The target was a peptidoglycan binding-like domain-containing protein from Pseudomonas.

Target sequence: MQQPYYTTPYLLSDALASRQGVALVVCVQKALAEREYYTGEIDGIVGQETETALFLFQMDLELNITGSINSATLEKLNIDTPEWFSQ

Starting nanobody, numbered sequentially along the chain: EVQLVESGGGVVQPGGSLRLSCAASGFTVGTHTMYWYRQAAGIERELIASILSDGTTLYVKSVKGRFTISRDNSENTMYLQMNSLRAEDTGLYYCATKPNGYSVFQPDYHWGQGTLVTVSS

Here is the predicted structure of the unmutated complex.
């Protein structure tokens, strides 16, 4: 069905959305590292190590287990959900 | 072109076992995280297990200890061994994969067509 694209931004440009996304992932990686779920590089990329850390955090916090960033996970990490992010 | 084809589903009694297969083409199974999802009637697909490229396996609590994910890179196939099956395990089982590495916006998954598992007496 989809699509040759990774994420089509609803917003302005792919470059701007990419920078905001990287910043959010960096915040998530730091928060997971602080809680000893993540030991990989703080690089702003959701790779396998970041997905594993999210999976384990979500399971321990009895959240919906997706391995991905969502609003409920951000709340439990004490990260303010950005206006541009809708799950 | 990436394709995933599940097989091995069927009807089994509670306490029984099944082994599902996911035959992949268009990529090498060992180079990507591979996932098993299941979907019971009327609800969204739920992630139940994954195997990472380095061989690390992850399971949700409801299947941990009963299900084992594995792969055979020479056959380009992933497996799900399901033991001690329960009625609540009934559903369509899908294998999936996606590109490695992404920003916050998750790329689309590639999905198989699903294989039906029915656990009933």
């Amino acid at each position: 069905m989809q699509q040759p694209y990774y994420t089509t931004p609803y917003l302005l440009s792919d470059a701007l959305a990419s920078r905001q996304g990287v910043a959010l992932v960096v915040c998530v990686q730091k928060a997971l590292a602080e809680r000893e779920y993540y030991t990989g590089e703080i690089d702003g990329i959701v790779g396998q190590e970041t997905e594993t850390a999210l999976f384990l955090f979500q399971m321990d916090l009895e959240l919906n287990i997706t391995g991905s960033i969502n609003s409920a996970t951000l709340e439990k990490l004490n990260i303010d959900t950005p206006e541009w992010f809708s799950q | 072109e990436v394709q995933l084809v599940e097989s091995g589903g069927g009807v089994v009694q509670p306490g029984g076992s099944l082994r599902l297969s996911c035959a992949a083409s268009g990529f090498t199974v060992g180079t990507h995280t591979m996932y098993w999802y299941r979907q019971a009637a009327g609800i969204e697909r739920e992630l139940i297990a994954s195997i990472l490229s380095d061989g690390t396996t992850l399971y949700v609590k409801s299947v941990k200890g009963r299900f084992t994910i594995s792969r055979d890179n020479s056959e380009n196939t992933m497996y799900l061994q399901m033991n001690s099956l329960r009625a609540e395990d009934t559903g369509l089982y899908y294998c999936a994969t996606k590109p490695n590495g992404y920003s916050v916006f998750q790329p689309d998954y590639h999905w198989g067509q699903g294989t039906l598992v029915t656990v009933s007496s």

All structures and binding outcomes here are predictions, with no measurements behind them.

Round 1 tested G101F/D108S in the binder's CDR3 and was predicted to destabilize the complex. G101 had only grazed target I45, V46 and G47, whereas F101 rested against I45 and G47, and the binder shifted. Position 108 made no steady contact before or after. Accommodating a rigid ring may have cost more than it gained, but the two mutations were not separated.

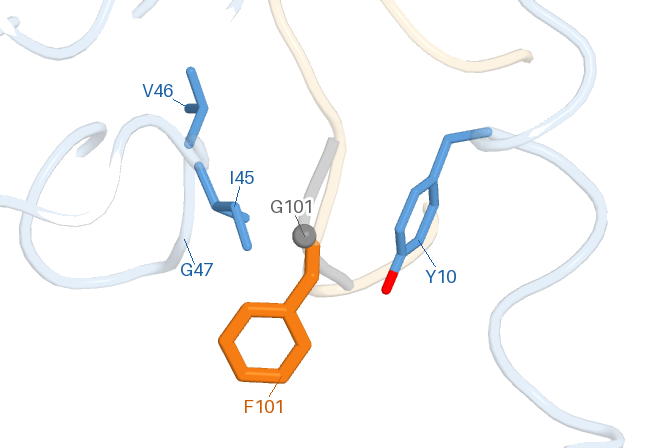
G101F, with the old residue in gray, the new one in orange and target Y10, I45, V46 and G47 in blue. Here and below, any dashes link polar atoms that lie close in one sampled model; a bond that most other predictions lack is treated as absent in the text.

Round 2 returned to the start with T33M/L58V, and the modelled interaction got weaker. In CDR1, methionine traded threonine's hydrogen bond to target Q48 for packing against E51 and F55. In CDR2, V58 kept target F55 but left T52 for L56 and M59. The binder moved, gaining contacts through its T31, L47 and S50 while losing those of framework V60 and K61. The new contacts apparently did not compensate for the old.

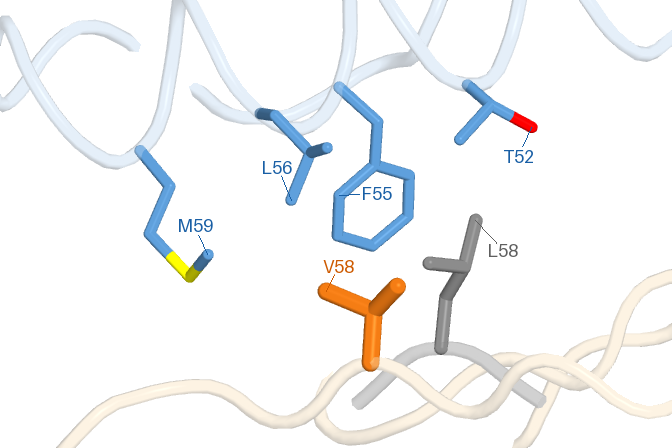
L58V beside target T52, F55, L56 and M59.

In round 3, G101I/D108T was predicted to be beneficial, and this became the best design so far. I101 packed against target I45, which glycine had hardly reached, while position 108 still had no steady partner. An aliphatic side chain against isoleucine is a plausible source of the gain, although D108T could have contributed.

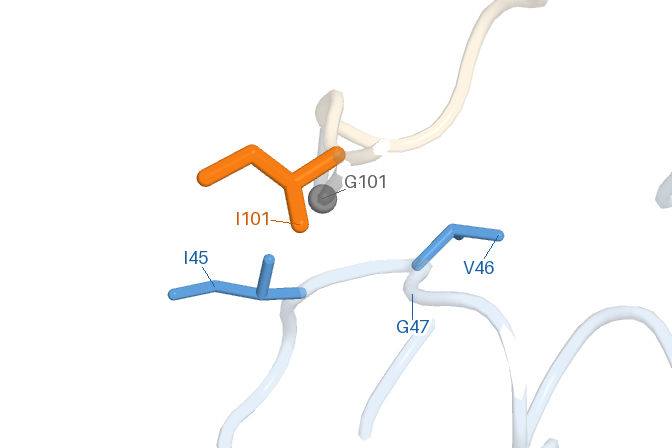
G101I beside target I45, V46 and G47.

Round 4 added N100G/V104F in CDR3 and was predicted to be strongly deleterious. N100 had lightly touched target V46, G47 and Q48, and V104 had occupied a hydrophobic patch formed by target G21, L24, V25, W84 and F85. The variant could not be placed reliably. Phenylalanine may have been too large for the patch, or glycine may have loosened the loop.

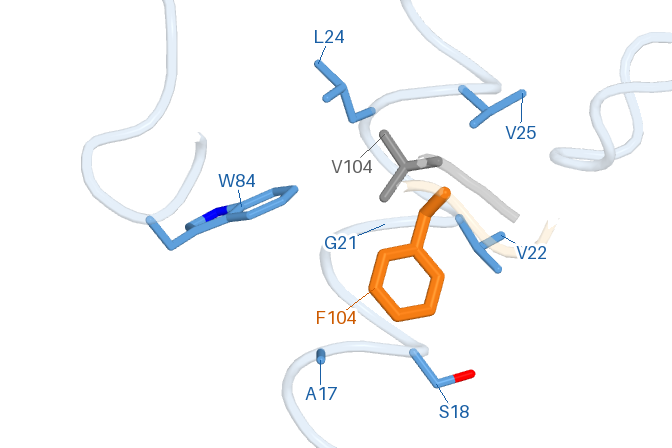
V104F with target G21, L24, V25 and W84.

T108E, in round 5, was predicted to be neutral and was not kept. The binder shifted, but neither side chain held a contact with the target, suggesting some tolerance at this CDR3 position.

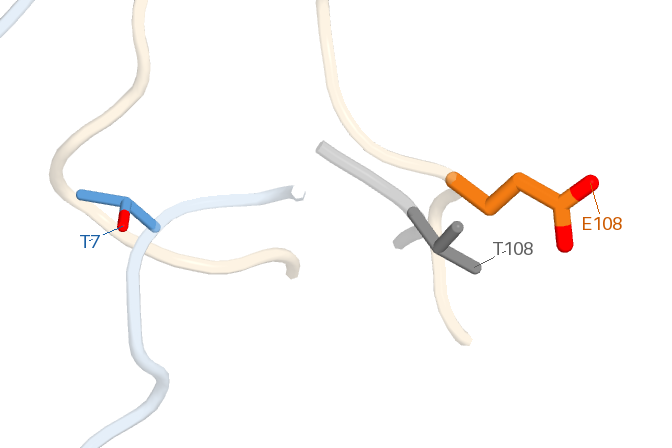
T108E with target T7.

With Y35F/I101T in round 6, the modelled interaction got much weaker. Phenylalanine lacked the hydroxyl through which CDR1 residue Y35 had hydrogen-bonded to target E51, and threonine offered less nonpolar surface for target I45. Either loss could have mattered, and there was no dependable model of the complex to distinguish them.

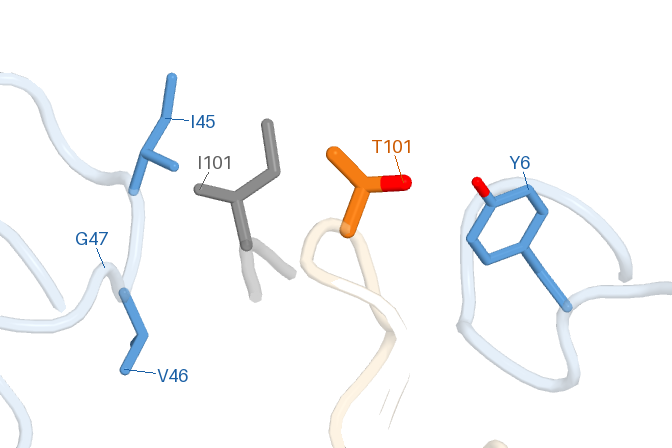
I101T, overlaid on the earlier design's pose, with target I45, V46 and G47.

Round 7 introduced S53T/T108Q, which was predicted to stabilize the complex. In CDR2, T53 preserved serine's backbone and side-chain hydrogen bonds to target Q48 and also packed against that residue. Q108, like T108, had no lasting contact. Adding a methyl group while retaining the hydroxyl was the likelier explanation, though neither mutation was tested alone. Both joined I101 in the best design so far.

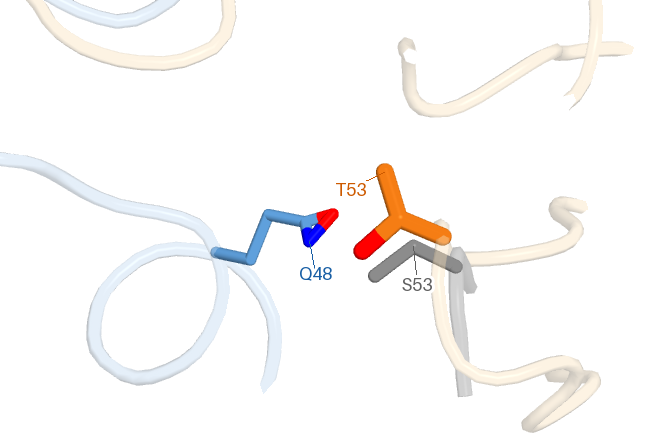
S53T beside target Q48.

T53L/F105W followed in round 8 and was predicted to destabilize the complex severely. Leucine removed the hydroxyl that had bonded to target Q48, while tryptophan enlarged a CDR3 ring that had lain against target W84 and F85. No convincing binding arrangement emerged, perhaps because of the missing hydrogen bond, crowding among the rings, or both.

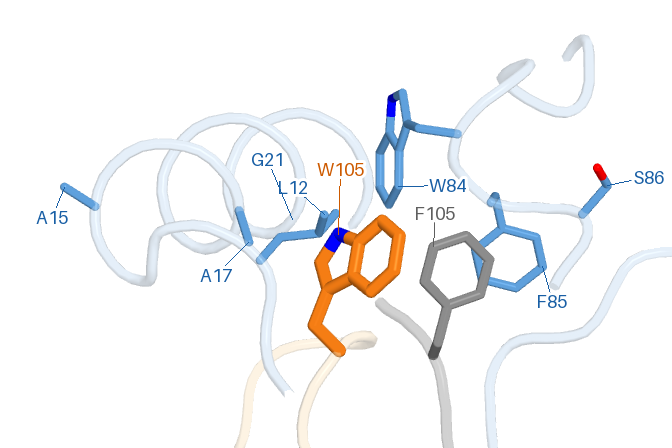
F105W with target G21, W84, F85 and S86.

The single mutation of round 9, N100T, was predicted to be highly deleterious. The binder's position became uncertain, an effect that N100's faint contacts with target V46, G47 and Q48 did not explain. Asparagine can adopt backbone conformations that beta-branched threonine disfavors, so it may have helped shape CDR3.

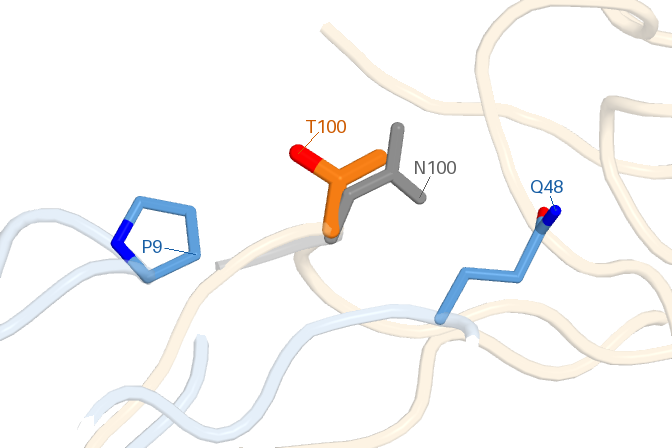
N100T with target P9 and Q48.

Round 10 tried H32Y/Y102W, and the modelled interaction became far weaker, with no reliable placement of the binder. H32 in CDR1 had made no steady contact. Y102 in CDR3, however, had packed against target V46 and E51, hydrogen-bonding to E51 and, backbone to backbone, to V46. Tryptophan is bulkier and has no hydroxyl, so it may have disturbed this arrangement, though H32Y could also have played a part.

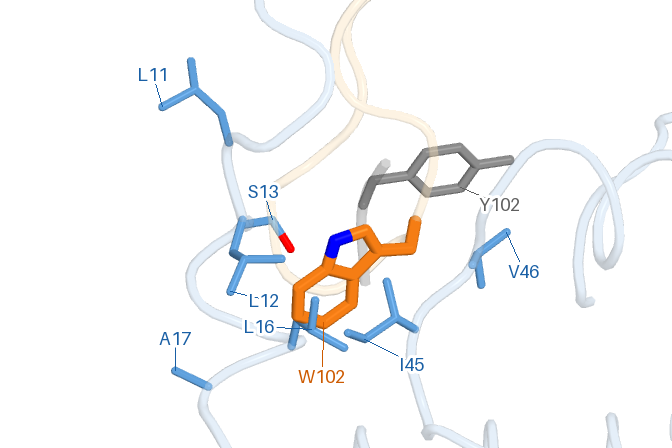
Y102W, overlaid on the earlier design's pose, with target L12, L16, I45 and V46.

In round 11, the CDR3 pair P99F/V104Y was predicted to destabilize the complex greatly. P99 had no steady target partner but may have stiffened the loop, and tyrosine put a large, polar-tipped ring where valine had fitted the hydrophobic patch. The model was too uncertain to assign new contacts.

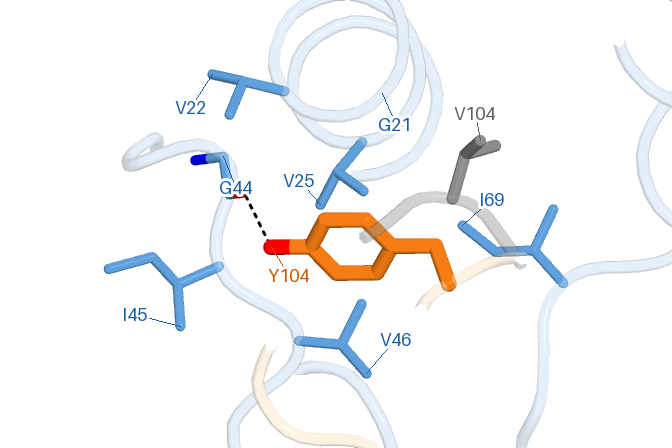
V104Y with target G21, V25, V46 and I69.

Round 12, G26F/V104Y, was also predicted to be strongly deleterious. Position 26 in CDR1 made no steady contact in either form. Y104 still met target G21, W84 and F85 but lost L24 and V25, and its binder neighbor F105 came away from W84 and F85. This suggested that extra bulk at 104 spoiled the fit of both residues, in keeping with rounds 4 and 11, although position 104 had not been changed alone.

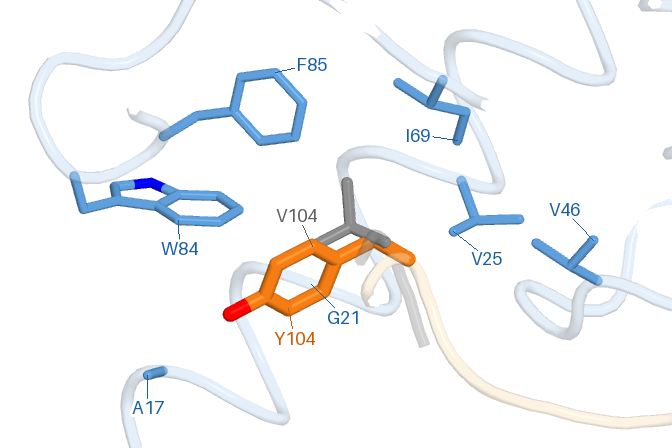
V104Y with target G21, V25, W84 and F85.

For S103M/F105H in round 13, the modelled interaction weakened sharply, leaving the binder without a well-defined position. In CDR3, S103 had only brushed target V46, while F105 had packed against W84 and F85. Histidine may have been too polar for that aromatic surface, or methionine too long for the space at 103.

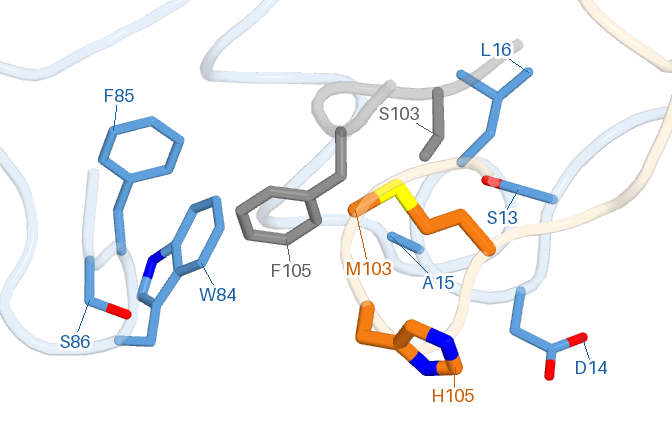
S103M/F105H, overlaid on the earlier design's pose, with target A15, L16, W84 and F85.

Round 14 made the single mutation I101R, which was predicted to be beneficial and was carried forward. In the preceding best design, I101 had only skimmed target I45 and V46. R101 packed against I45, and binder F105 gained a contact with target Q87. Arginine's long, flexible chain may have reached I45 more easily. No salt bridge appeared, so the contacts gave no evidence that its charge was responsible.

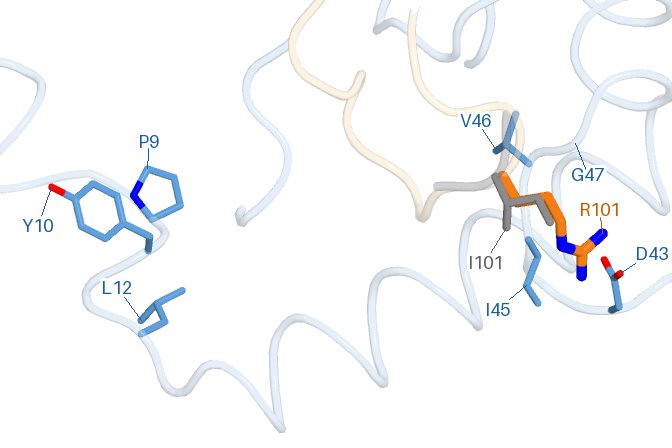
I101R with target D43, I45, V46 and G47.

In round 15, Y102W/V104M was predicted to be severely destabilizing. It replaced both the tyrosine that engaged target V46 and E51 and the valine in the hydrophobic patch, and no trustworthy complex resulted. Both new side chains were larger and may have fitted poorly, but their effects could not be told apart.

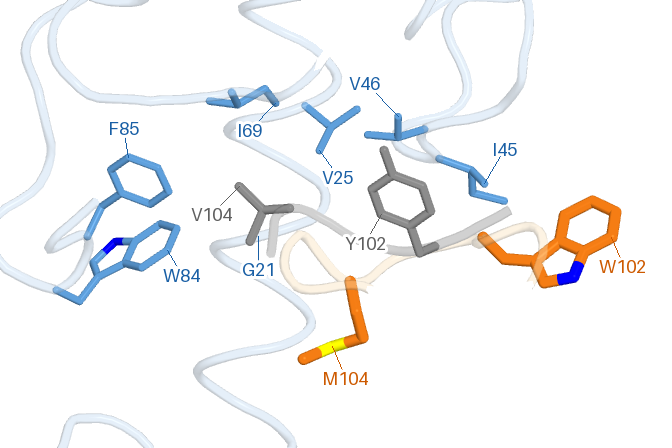
Y102W/V104M, overlaid on the earlier design's pose, with target V25, V46, W84 and F85.

Round 16 tested T33N, and the modelled interaction got much weaker. T33 had hydrogen-bonded to target Q48, whereas N33 scarcely reached Q48 or E51. The binder shifted, and although its Y35 gained packing against target E51, its T53 stopped packing against Q48 and its Y102 lost both packing and a hydrogen bond to E51. Polarity alone was apparently insufficient at 33: threonine's geometry seemed to keep the surrounding contacts aligned.

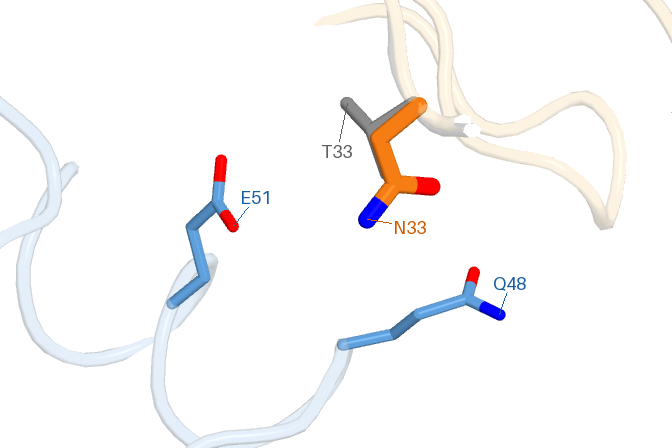
T33N, with the old binder overlaid on the new pose, beside target Q48 and E51.

The best design overall came from round 14. It differed from the start by S53T/G101R/D108Q and was predicted to form a far more stable complex, with a confidently modelled interface.

Final sequence: EVQLVESGGGVVQPGGSLRLSCAASGFTVGTHTMYWYRQAAGIERELIASILTDGTTLYVKSVKGRFTISRDNSENTMYLQMNSLRAEDTGLYYCATKPNRYSVFQPQYHWGQGTLVTVSS

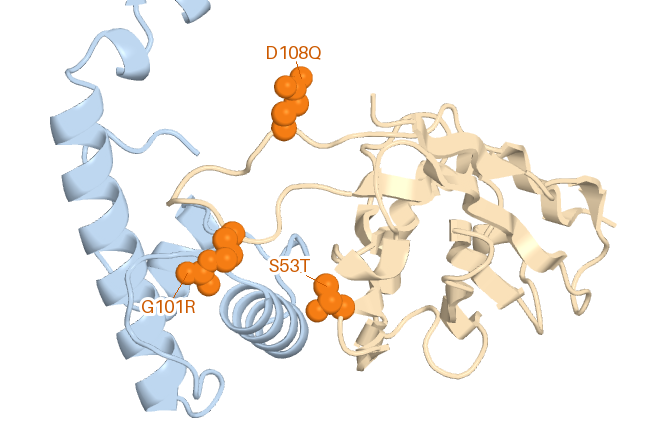
The final complex, with the target in pale blue, the binder in pale orange and the side chains of S53T/G101R/D108Q as orange spheres.

The predictions favored a binder that met target Q48 and E51 with precisely placed polar groups. Threonines at binder positions 33 and 53 hydrogen-bonded to Q48, with L52 packed alongside. Tyrosines at 35 and 102 hydrogen-bonded to E51, and binder K98 supplied a salt bridge. The nonpolar surfaces suited a compact valine at 104, in the patch around target L24 and V25, and a phenylalanine at 105, against target W84 and F85. Binder L47, L58 and V60 covered target F55, while binder K61 and Q106 met target M59 and S68, respectively.

The predictions also favored keeping N100 and placing a long, flexible side chain at 101 to reach target I45, while position 108 accepted several polar residues. They argued against enlarging 102 or 104, replacing F105, or removing the hydroxyls facing target Q48 and E51, although most of these cautions rested on paired mutations.